Q: What is the target, and how does the starting design sit on it?

A: The target is an antibiotic biosynthesis monooxygenase from a Caldilineaceae bacterium, possibly a single domain of it: MIIIGGDMKIKVEHRADAIAAFVAMQQASQAEEGCITYVFSADLEAEDTIHLFEIWEDTETLAAHGQTAHMAAFREKMANYRISANIGRYSAEPAS

The starting binder is an antibody Fv: VH: EVQLVESGGGLVQPGGSLRLSCAASGFSISRRTMHWVRQAPGKGLEWVAAIKTNNGLTYYADSVKGRFTISADTSKNTAYLQMNSLRAEDTAVYYCSRPEKGKQLAVWGQGTLVTVSS VL: DIQMTQSPSSLSASVGDRVTITCRASQDISIELAWYQQKPGKAPKLLIYSADKLQSGVPSRFSGSRSGTDFTLTISSLQPEDFATYYCQQYAYMPFTFGQGTKVEIK

Co-folded model of the target and the binder:
């Protein structure tokens, strides 16, 4: 399994529009075959910070995710809203 | 050998109900997306509904929203389409289908005929 | 909803002919376009996915291409088993939508 985790800083003046883009991306990504978990979460203290957590079955399904129309649309919108991102990619198995 | 077998089609009156089954074999429907696609006699293909079995998210075509319910029972390895308030325009062969990877529909059953007629 | 406009609705061709079928999406779908073949009384069969990727077991005479929202299925040398109806389908966004189909008939 592949885990993606991290956060993004967004322009707070665009927060409402950015949240709408995150929700659309989340819903479309959750429909993908091989997507086990896909969620964005607002940071409890920093209003400019959105966390992400993803679990994918394998590297093939994660690679297919990068080729989707909803990913292309999301990248285009985030060019206007995102300041930075700190995202890690991990190979993992369930502990038990 | 991956297979999908639809059943439960038949003749039903307008306003009636019918439940279709899609029995899967050669794979588990757990953590899979299951789809229904229909084809009216002599017409083209129309996507109807999908369910992602890992989180229960469902999706419907506007033509069936509020009347049809897609579900899955992973213990029976079977997806279902509950069709209520049936109309003549729901007359079609109903296929179940699934992707193997991505979202493209790679695996298809042979279909079951639903006829809605008075 | 994304409309898929497919043309022509039918065509007549001979064995050995090059056949081209086109499909236009009403909005951007990236490469998330599939082509299906369907014979009478049979389920659809996936031929092409991701606009230009050949599904396993599909003969290499089938090919797909994309220019923006315009997509093309080409059969380079038509065989007797290729007389069927062909559908394009976008799978970028739900609801998934199909073109109306192209019937390829023997001349």
């Amino acid at each position: 399994m592949i885990i993606i985790g991290g956060d993004m800083k967004i322009k707070v003046e665009h927060r409402a529009d950015a949240i709408a883009a995150f929700v659309a991306m989340q819903q479309a990504s959750q429909a993908e075959e091989g997507c086990i978990t896909y969620v964005f979460s607002a940071d409890l203290e920093a209003e400019d910070t959105i966390h992400l957590f993803e679990i994918w079955e394998d590297t093939e399904t994660l690679a297919a995710h990068g080729q989707t129309a909803h990913m292309a649309a999301f990248r285009e919108k985030m060019a206007n809203y995102r300041i930075s991102a700190n995202i890690g990619r991990y190979s993992a198995e369930p502990a038990s | 050998e991956v297979q999908l077998v639809e059943s439960g089609g038949g003749l039903v009156q307008p306003g009636g109900s019918l439940r279709l089954s899609c029995a899967a074999s050669g794979f588990s429907i757990s953590r899979r997306t299951m789809h229904w696609v229909r084809q009216a006699p002599g017409k083209g293909l129309e996507w109807v509904a999908a369910i992602k079995t890992n989180n229960g998210l469902t999706y419907y075509a506007d033509s069936v929203k509020g009347r049809f319910t897609i579900s899955a029972d992973t213990s029976k390895n079977t997806a279902y389409l509950q069709m209520n308030s049936l109309r003549a325009e729901d007359t079609a062969v109903y296929y179940c289908s699934r992707p193997e990877k991505g979202k493209q529909l790679a695996v298809w059953g042979q279909g079951t005929l639903v006829t809605v007629s008075s | 909803d994304i409309q898929m406009t497919q043309s022509p609705s039918s065509l007549s061709a001979s064995v050995g002919d090059r056949v081209t079928i086109t499909c236009r999406a009403s909005q951007d779908i990236s490469i998330e376009l599939a082509w299906y073949q369907q014979k009478p009384g049979k389920a659809p069969k996936l031929l092409i996915y991701s606009a230009d990727k050949l599904q396993s077991g599909v003969p290499s005479r089938f090919s797909g291409s994309r220019s923006g929202t315009d997509f093309t299925l080409t059969i380079s040398s038509l065989q007797p088993e290729d007389f069927a109806t062909y559908y394009c389908q976008q799978y970028a966004y739900m609801p998934f939508t199909f073109g109306q189909g192209t019937k390829v008939e023997i001349k």

Every structure and binding effect here is computed, not measured. Numbering is sequential along each chain; H: and L: mark the binder's heavy and light chains, and unprefixed residues are the target's.

The heavy chain covers an acidic patch. H:Arg32 forms salt bridges with target loop residues Glu33 and Glu57, H:Thr33 hydrogen-bonds to Glu33, and H:Lys101 pairs with helical Glu60. H:Lys52 binds the backbone of Gln30, Glu32 and Cys35. The light chain lies against Thr68, Ala69 and His70.

Q: Round 1 is L:Tyr93Asp. Does it bind better or worse than the starting design?

A: Worse; predicted binding drops. The tyrosine, in CDR-L3, rests against helical Ala69 and His70 and hydrogen-bonds to the Ala69 backbone. With aspartate, no reliable pose emerges. A short, charged side chain probably cannot replace the ring's broad surface.

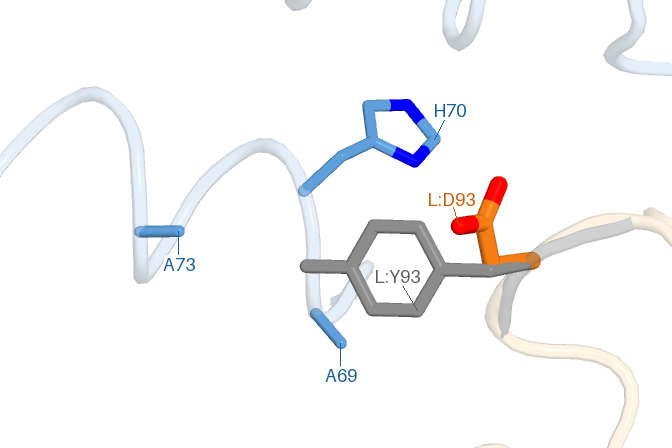
L:Tyr93Asp beside target Ala69, His70 and Ala73, with the old side chain gray, the new one orange and the target's residues blue. In every panel, a dashed line is a polar contact in that particular model; the text follows the consensus of the predictions, so the two can differ.

Q: True or false: H:Thr33Tyr with H:Gly102Lys boosts affinity.

A: False; computed affinity goes down, and the binder's placement becomes uncertain. The CDR-H1 threonine holds Glu33 through both backbone and side chain, while the CDR-H3 glycine only grazes it. Larger residues may crowd that glutamate, though either replacement could be responsible.

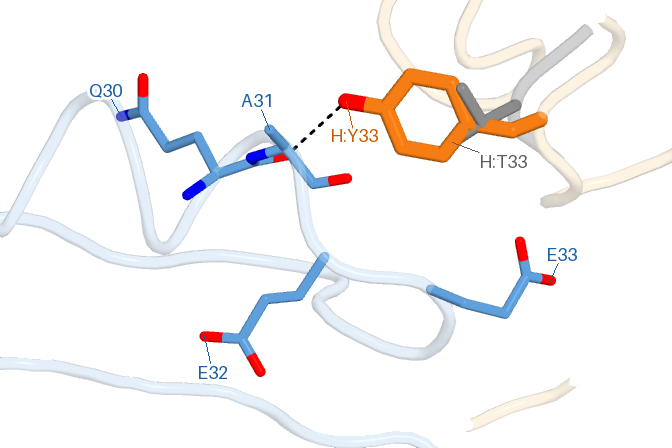
H:Thr33Tyr with target Gln30, Ala31, Glu32 and Glu33.

Q: Can I order H:Asn54Gly with L:Tyr93Thr without losing binding?

A: No, binding is expected to drop, and no dependable pose is found. Glycine lacks the amide with which H:Asn54, in CDR-H2, bonds to the backbone of strand residue Ile36. Threonine, like aspartate earlier, lacks the ring that covers Ala69 and His70. Both losses may contribute.

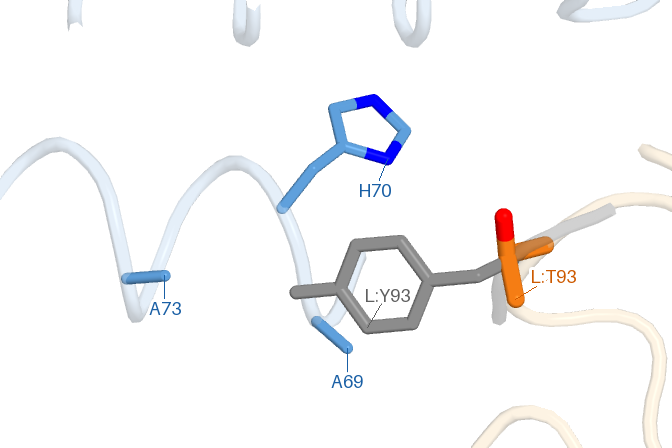
L:Tyr93Thr with target Ala69, His70 and Ala73.

Q: Does H:Tyr59Val with H:Lys101Gln weaken or strengthen the grip?

A: It weakens the modelled grip and leaves the pose unresolved. The CDR-H2 tyrosine lies against helical Ala31, which valine may be too short to reach. In CDR-H3, neutral glutamine cannot reproduce the lysine's salt bridge to Glu60.

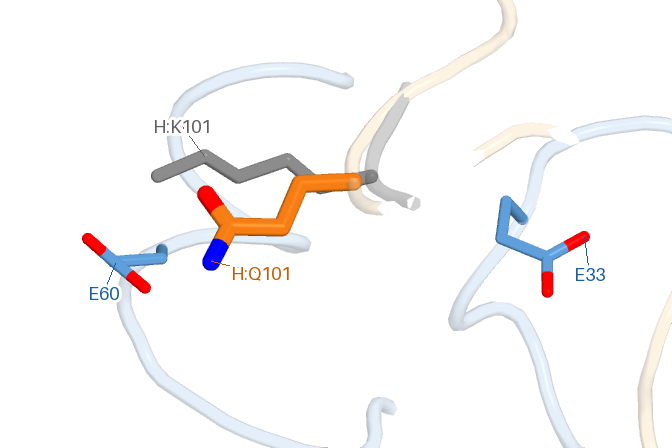
H:Lys101Gln with target Glu33 and Glu60, the variant laid onto the earlier design's pose.

Q: Would H:Thr33Lys with H:Tyr59Asn bind less well than the best design so far?

A: Yes, less well in the prediction, with no trustworthy pose. Lysine might seem a natural partner for Glu33, but its long chain may not fit where the compact threonine bonds. The ring on Ala31 goes too, so the causes cannot be separated.

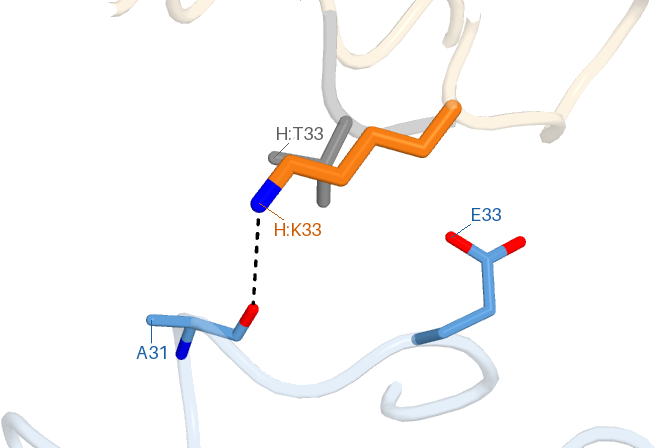
H:Thr33Lys with target Ala31 and Glu33.

Q: For H:Asn55Ser, which way does binding move?

A: Predicted binding stays about level. This CDR-H2 asparagine only brushes Gln30, and serine makes no lasting contact, so there seems little to lose. The starting design remains the best design so far.

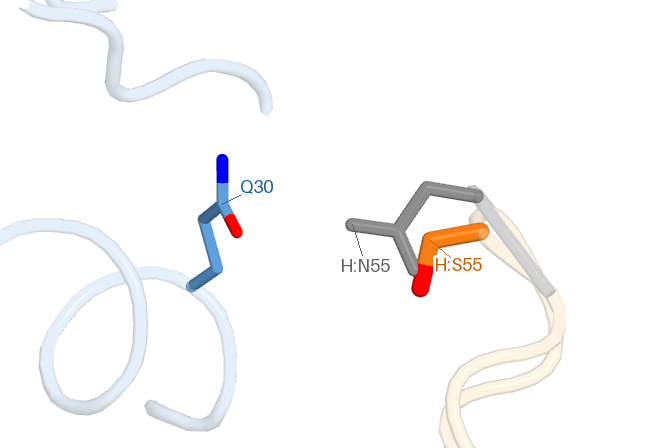
H:Asn55Ser with target Gln30.

Q: Round 7 is L:Glu32Gln. Better or worse?

A: Far better; predicted binding improves greatly, and this becomes the best design so far. Both residues, in CDR-L1, lie against Thr68 and hydrogen-bond to the Ala69 backbone. Elsewhere H:Lys101 gains contact with Thr61, while H:Lys52 loses its bond to the Gln30 backbone and L:Tyr93 its bond to the Ala69 backbone. These contacts hardly explain the gain. Plausibly, the amide keeps the fit while removing a negative charge facing an acidic target.

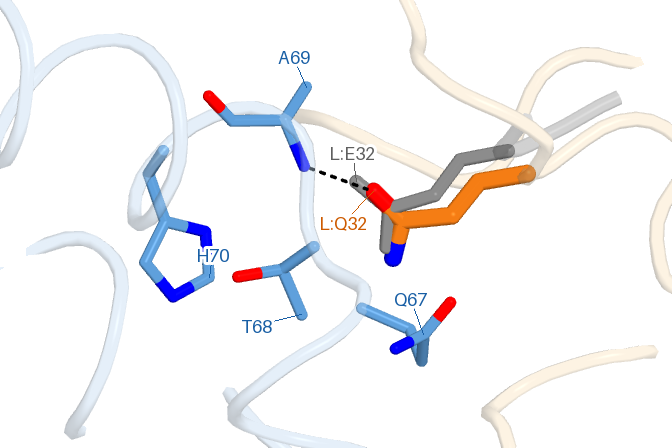
L:Glu32Gln with target Gln67, Thr68, Ala69 and His70.

Q: True or false: adding H:Thr33Ile and H:Lys103Asn raises affinity.

A: False; computed affinity falls sharply. Isoleucine gives up the hydrogen bonds to Glu33 and leans on Ala31. In CDR-H3, position 103 trades contact with target Glu32 for a bond to the Ala28 backbone. The binder shifts, and CDR-L1 picks up Ala73, Glu76 and Lys77. That apparently cannot offset the losses, which also include H:Lys52 to Glu32, H:Tyr59 to Ala31 and H:Lys101 to Asp58.

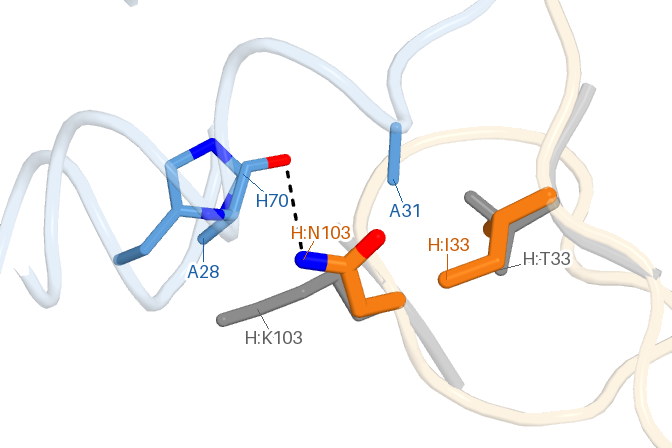
H:Lys103Asn and H:Thr33Ile with target Ala28, Ala31 and His70, the old binder laid onto the new pose.

Q: Can I order H:Lys52Asn with H:Glu100Asn and keep binding?

A: No, binding is predicted to drop steeply, with no clear pose. From CDR-H2, the lysine stretches across Gln30 and Ala31 to bond with the backbone of Glu32 and Cys35. Asparagine lacks that reach and charge. This seems the likelier cause, since H:Glu100, in CDR-H3, scarcely meets Glu33.

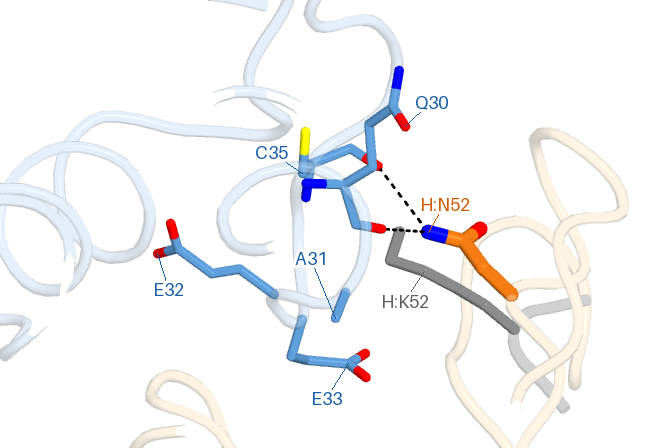
H:Lys52Asn with target Gln30, Ala31, Glu32, Glu33 and Cys35.

Q: Does H:Asn55Leu with H:Pro99Lys loosen or tighten the hold?

A: Neither; the modelled hold is essentially unchanged, and the pair is not kept. Leucine settles against Gln30, and the CDR-H3 lysine touches Glu33 as proline does, without forming a salt bridge. H:Lys52 gains packing on Cys35, but H:Lys101 loses its bridge to Glu60 and H:Lys103 leaves Glu32. The gains and losses may cancel.

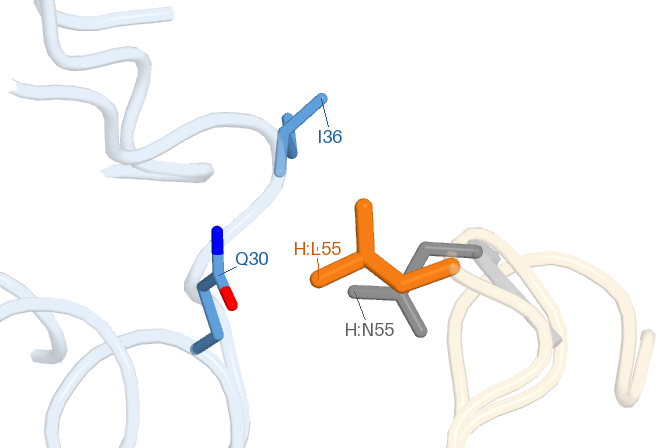
H:Asn55Leu with target Gln30 and Ile36.

Q: Would H:Thr33Asn with L:Gln32His bind less well than the best design so far?

A: Yes, much less well by prediction, and no convincing pose forms. Both new residues can hydrogen-bond, but their shapes may not reproduce threonine's bonds to Glu33 or glutamine's fit against Thr68 and Ala69. Polarity alone seems insufficient for at least one of these positions.

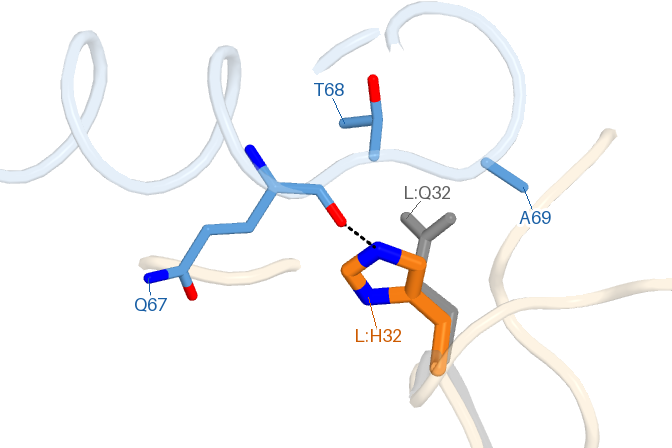
L:Gln32His with target Gln67, Thr68 and Ala69.

Q: For H:Glu100Leu with H:Lys103His, what is the direction of change?

A: Upward: predicted binding improves, and both join L:Gln32 in the best design so far. Neither new residue touches the target steadily, whereas the glutamate skimmed Glu33 and the lysine lay against Glu32. H:Lys52 regains its bond to the Gln30 backbone, and L:Met94 meets Ala31. Removing an acid near Glu33 may help, but asparagine also did that in a losing pair, and neither replacement is isolated.

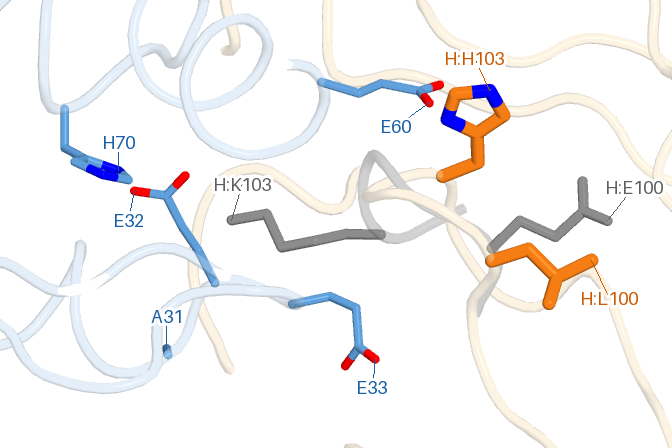
H:Lys103His and H:Glu100Leu with target Ala31, Glu32, Glu33, Glu60 and His70.

Q: Round 13 is H:Ser28Asp with H:Gly102Ile. Is that better or worse?

A: Better; computed binding improves, and both are carried forward. Position 28, in CDR-H1, has no steady target contact before or after. Isoleucine reaches helical Glu60, where glycine only grazed Glu33, although L:Met94 lets go of Ala31. The added nonpolar packing is a plausible cause, but the aspartate could contribute indirectly.

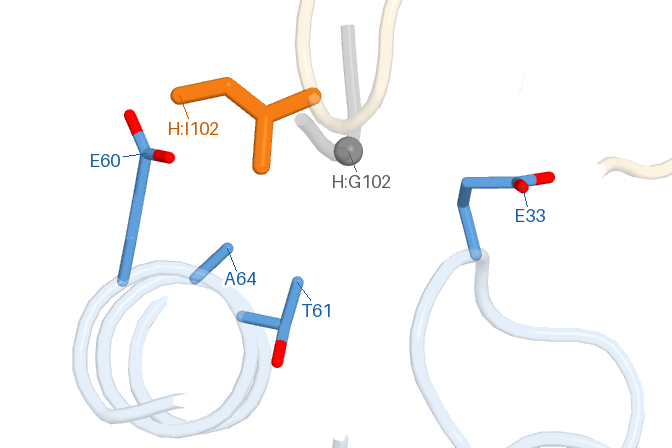
H:Gly102Ile with target Glu33, Glu60, Thr61 and Ala64.

Q: True or false: H:Arg32His with L:Asp28Lys increases affinity.

A: False; predicted affinity declines. Histidine, shorter and mostly neutral, loses the CDR-H1 arginine's salt bridges to Glu33 and Glu57 and hardly reaches Glu33. L:Lys28, in CDR-L1, only skims Ala69, as the aspartate does. H:Ile102 also leaves Glu60, and new contacts from H:His103 to Ala31, Glu32 and Glu33 apparently do not compensate.

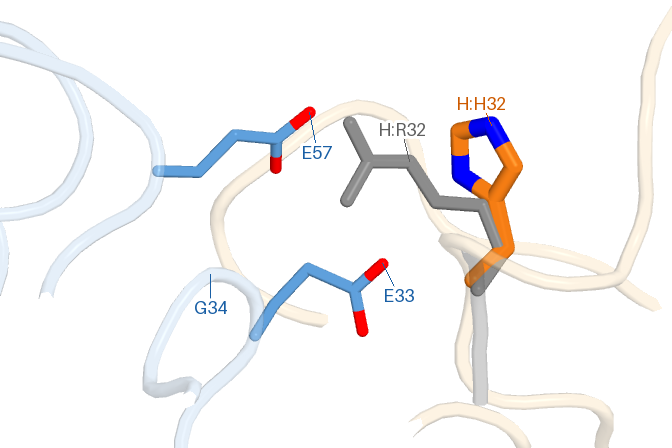
H:Arg32His with target Glu33, Gly34 and Glu57.

Q: Can I order H:Arg32His with L:Ile31Gln without risking binding?

A: No, binding is expected to fall. The arginine's salt bridges vanish again, and the CDR-L1 glutamine drops isoleucine's contact with Gln67. L:Met94 regains Ala31, but H:Lys101 leaves Thr61 and H:Ile102 leaves Glu60. Losing with different partners points to the arginine as important.

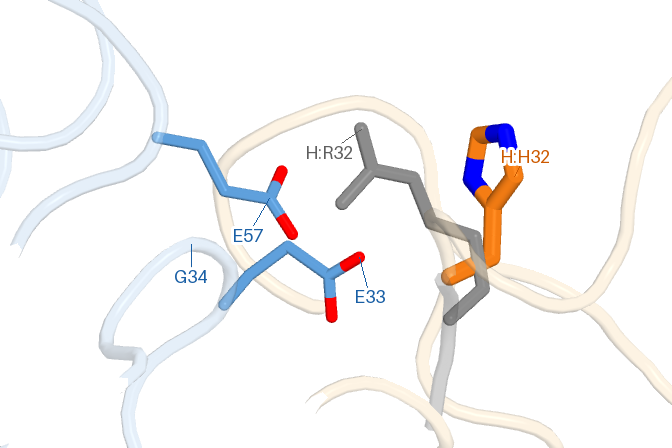
H:Arg32His with target Glu33, Gly34 and Glu57.

Q: Does H:Lys52Phe with L:Ile29Tyr weaken or strengthen the grip?

A: It greatly weakens the predicted grip, and the binder finds no settled position. Phenylalanine's ring cannot donate the lysine's hydrogen bonds to the backbone of Gln30, Glu32 and Cys35. L:Ile29 has only glancing contact with Ala69, though a bulky tyrosine could also disturb CDR-L1.

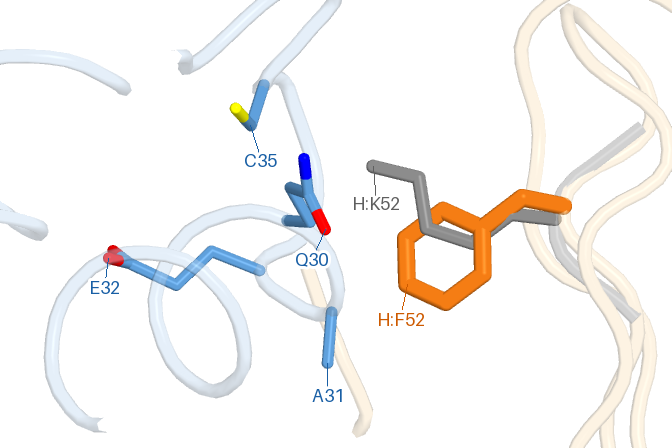
H:Lys52Phe with target Gln30, Ala31, Glu32 and Cys35, the variant laid onto the earlier design's pose.

Q: Would H:Leu57Lys with H:Ile102Pro bind less well than the best design so far?

A: Yes, the modelled binding is weaker. The CDR-H2 lysine rests on Gln30, which leucine now only brushes, but proline loses isoleucine's contact with Glu60 and may constrain CDR-H3. This fits a useful role for isoleucine without proving it.

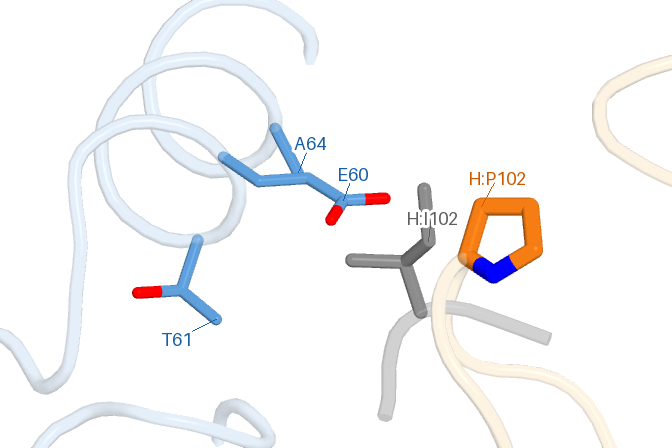
H:Ile102Pro with target Glu60, Thr61 and Ala64.

Q: For H:Thr33Asp with H:Tyr59Ser, which way does binding go?

A: Downward: predicted binding deteriorates badly. Aspartate keeps the backbone bond to Glu33 but replaces the side-chain bond with a close negative charge, which probably repels. Serine loses tyrosine's contact with Ala31. H:Ile102 gains Ala64, while H:Lys52 loses its Gln30 backbone bond and H:Lys101 its contact with Thr61.

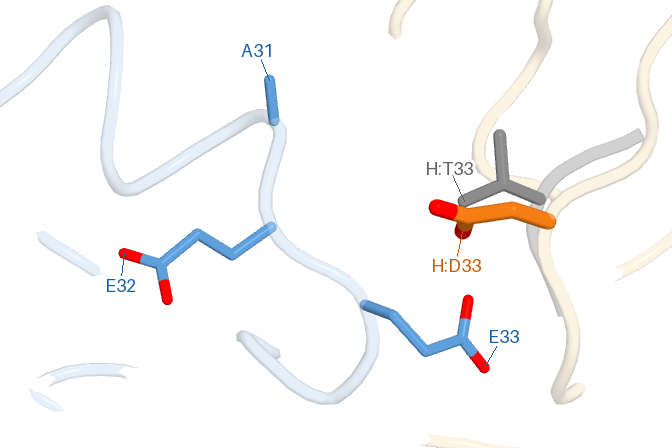
H:Thr33Asp with target Ala31, Glu32 and Glu33.

Q: Which design is best overall?

A: The one from round 13, carrying L:Glu32Gln, H:Ser28Asp, H:Glu100Leu, H:Gly102Ile and H:Lys103His. It is predicted to bind far better than the start, with moderate confidence in the interface.

Its sequence is: VH: EVQLVESGGGLVQPGGSLRLSCAASGFDISRRTMHWVRQAPGKGLEWVAAIKTNNGLTYYADSVKGRFTISADTSKNTAYLQMNSLRAEDTAVYYCSRPLKIHQLAVWGQGTLVTVSS VL: DIQMTQSPSSLSASVGDRVTITCRASQDISIQLAWYQQKPGKAPKLLIYSADKLQSGVPSRFSGSRSGTDFTLTISSLQPEDFATYYCQQYAYMPFTFGQGTKVEIK

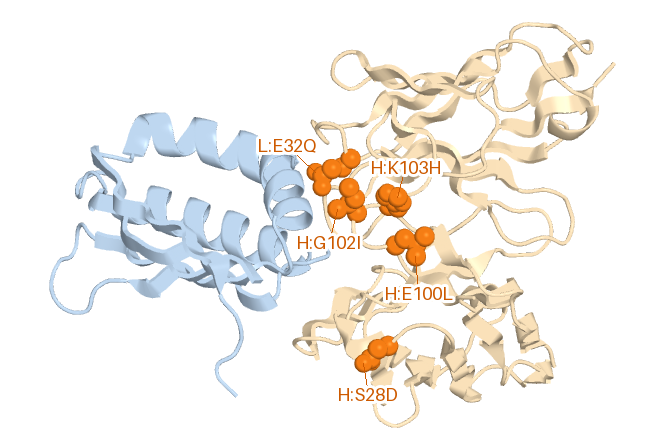
The whole final complex, with the target pale blue, the binder pale orange and the side chains that differ from the start as orange spheres.

Q: What does this target want from a binder?

A: The predictions favor well-placed positive charges against its acidic patch: H:Arg31 at Glu57, H:Arg32 at Glu33 and Glu57, and H:Lys101 at Asp58 and Glu60. They favor the long H:Lys52 for bonding to the backbone of Gln30, Glu32 and Cys35, and the small hydroxyl-bearing H:Thr33 at Glu33. Aromatic rings suit H:Tyr59 over Ala31 and L:Tyr93 over Ala69 and His70. A neutral amide suits L:Gln32 beside Thr68 and Ala69, and a branched nonpolar side chain seems to suit H:Ile102 against Glu60. H:Asn55 appears tolerant of change.

Only the preferences at L:Gln32, L:Tyr93 and H:Asn55 are supported by single replacements; the rest are inferred from pairs and contacts. Overall, the predictions argue against acids beside Glu33 or at light-chain position 32, against shrinking the tyrosines, and against giving up H:Arg32, H:Thr33 or H:Lys52 for contacts elsewhere.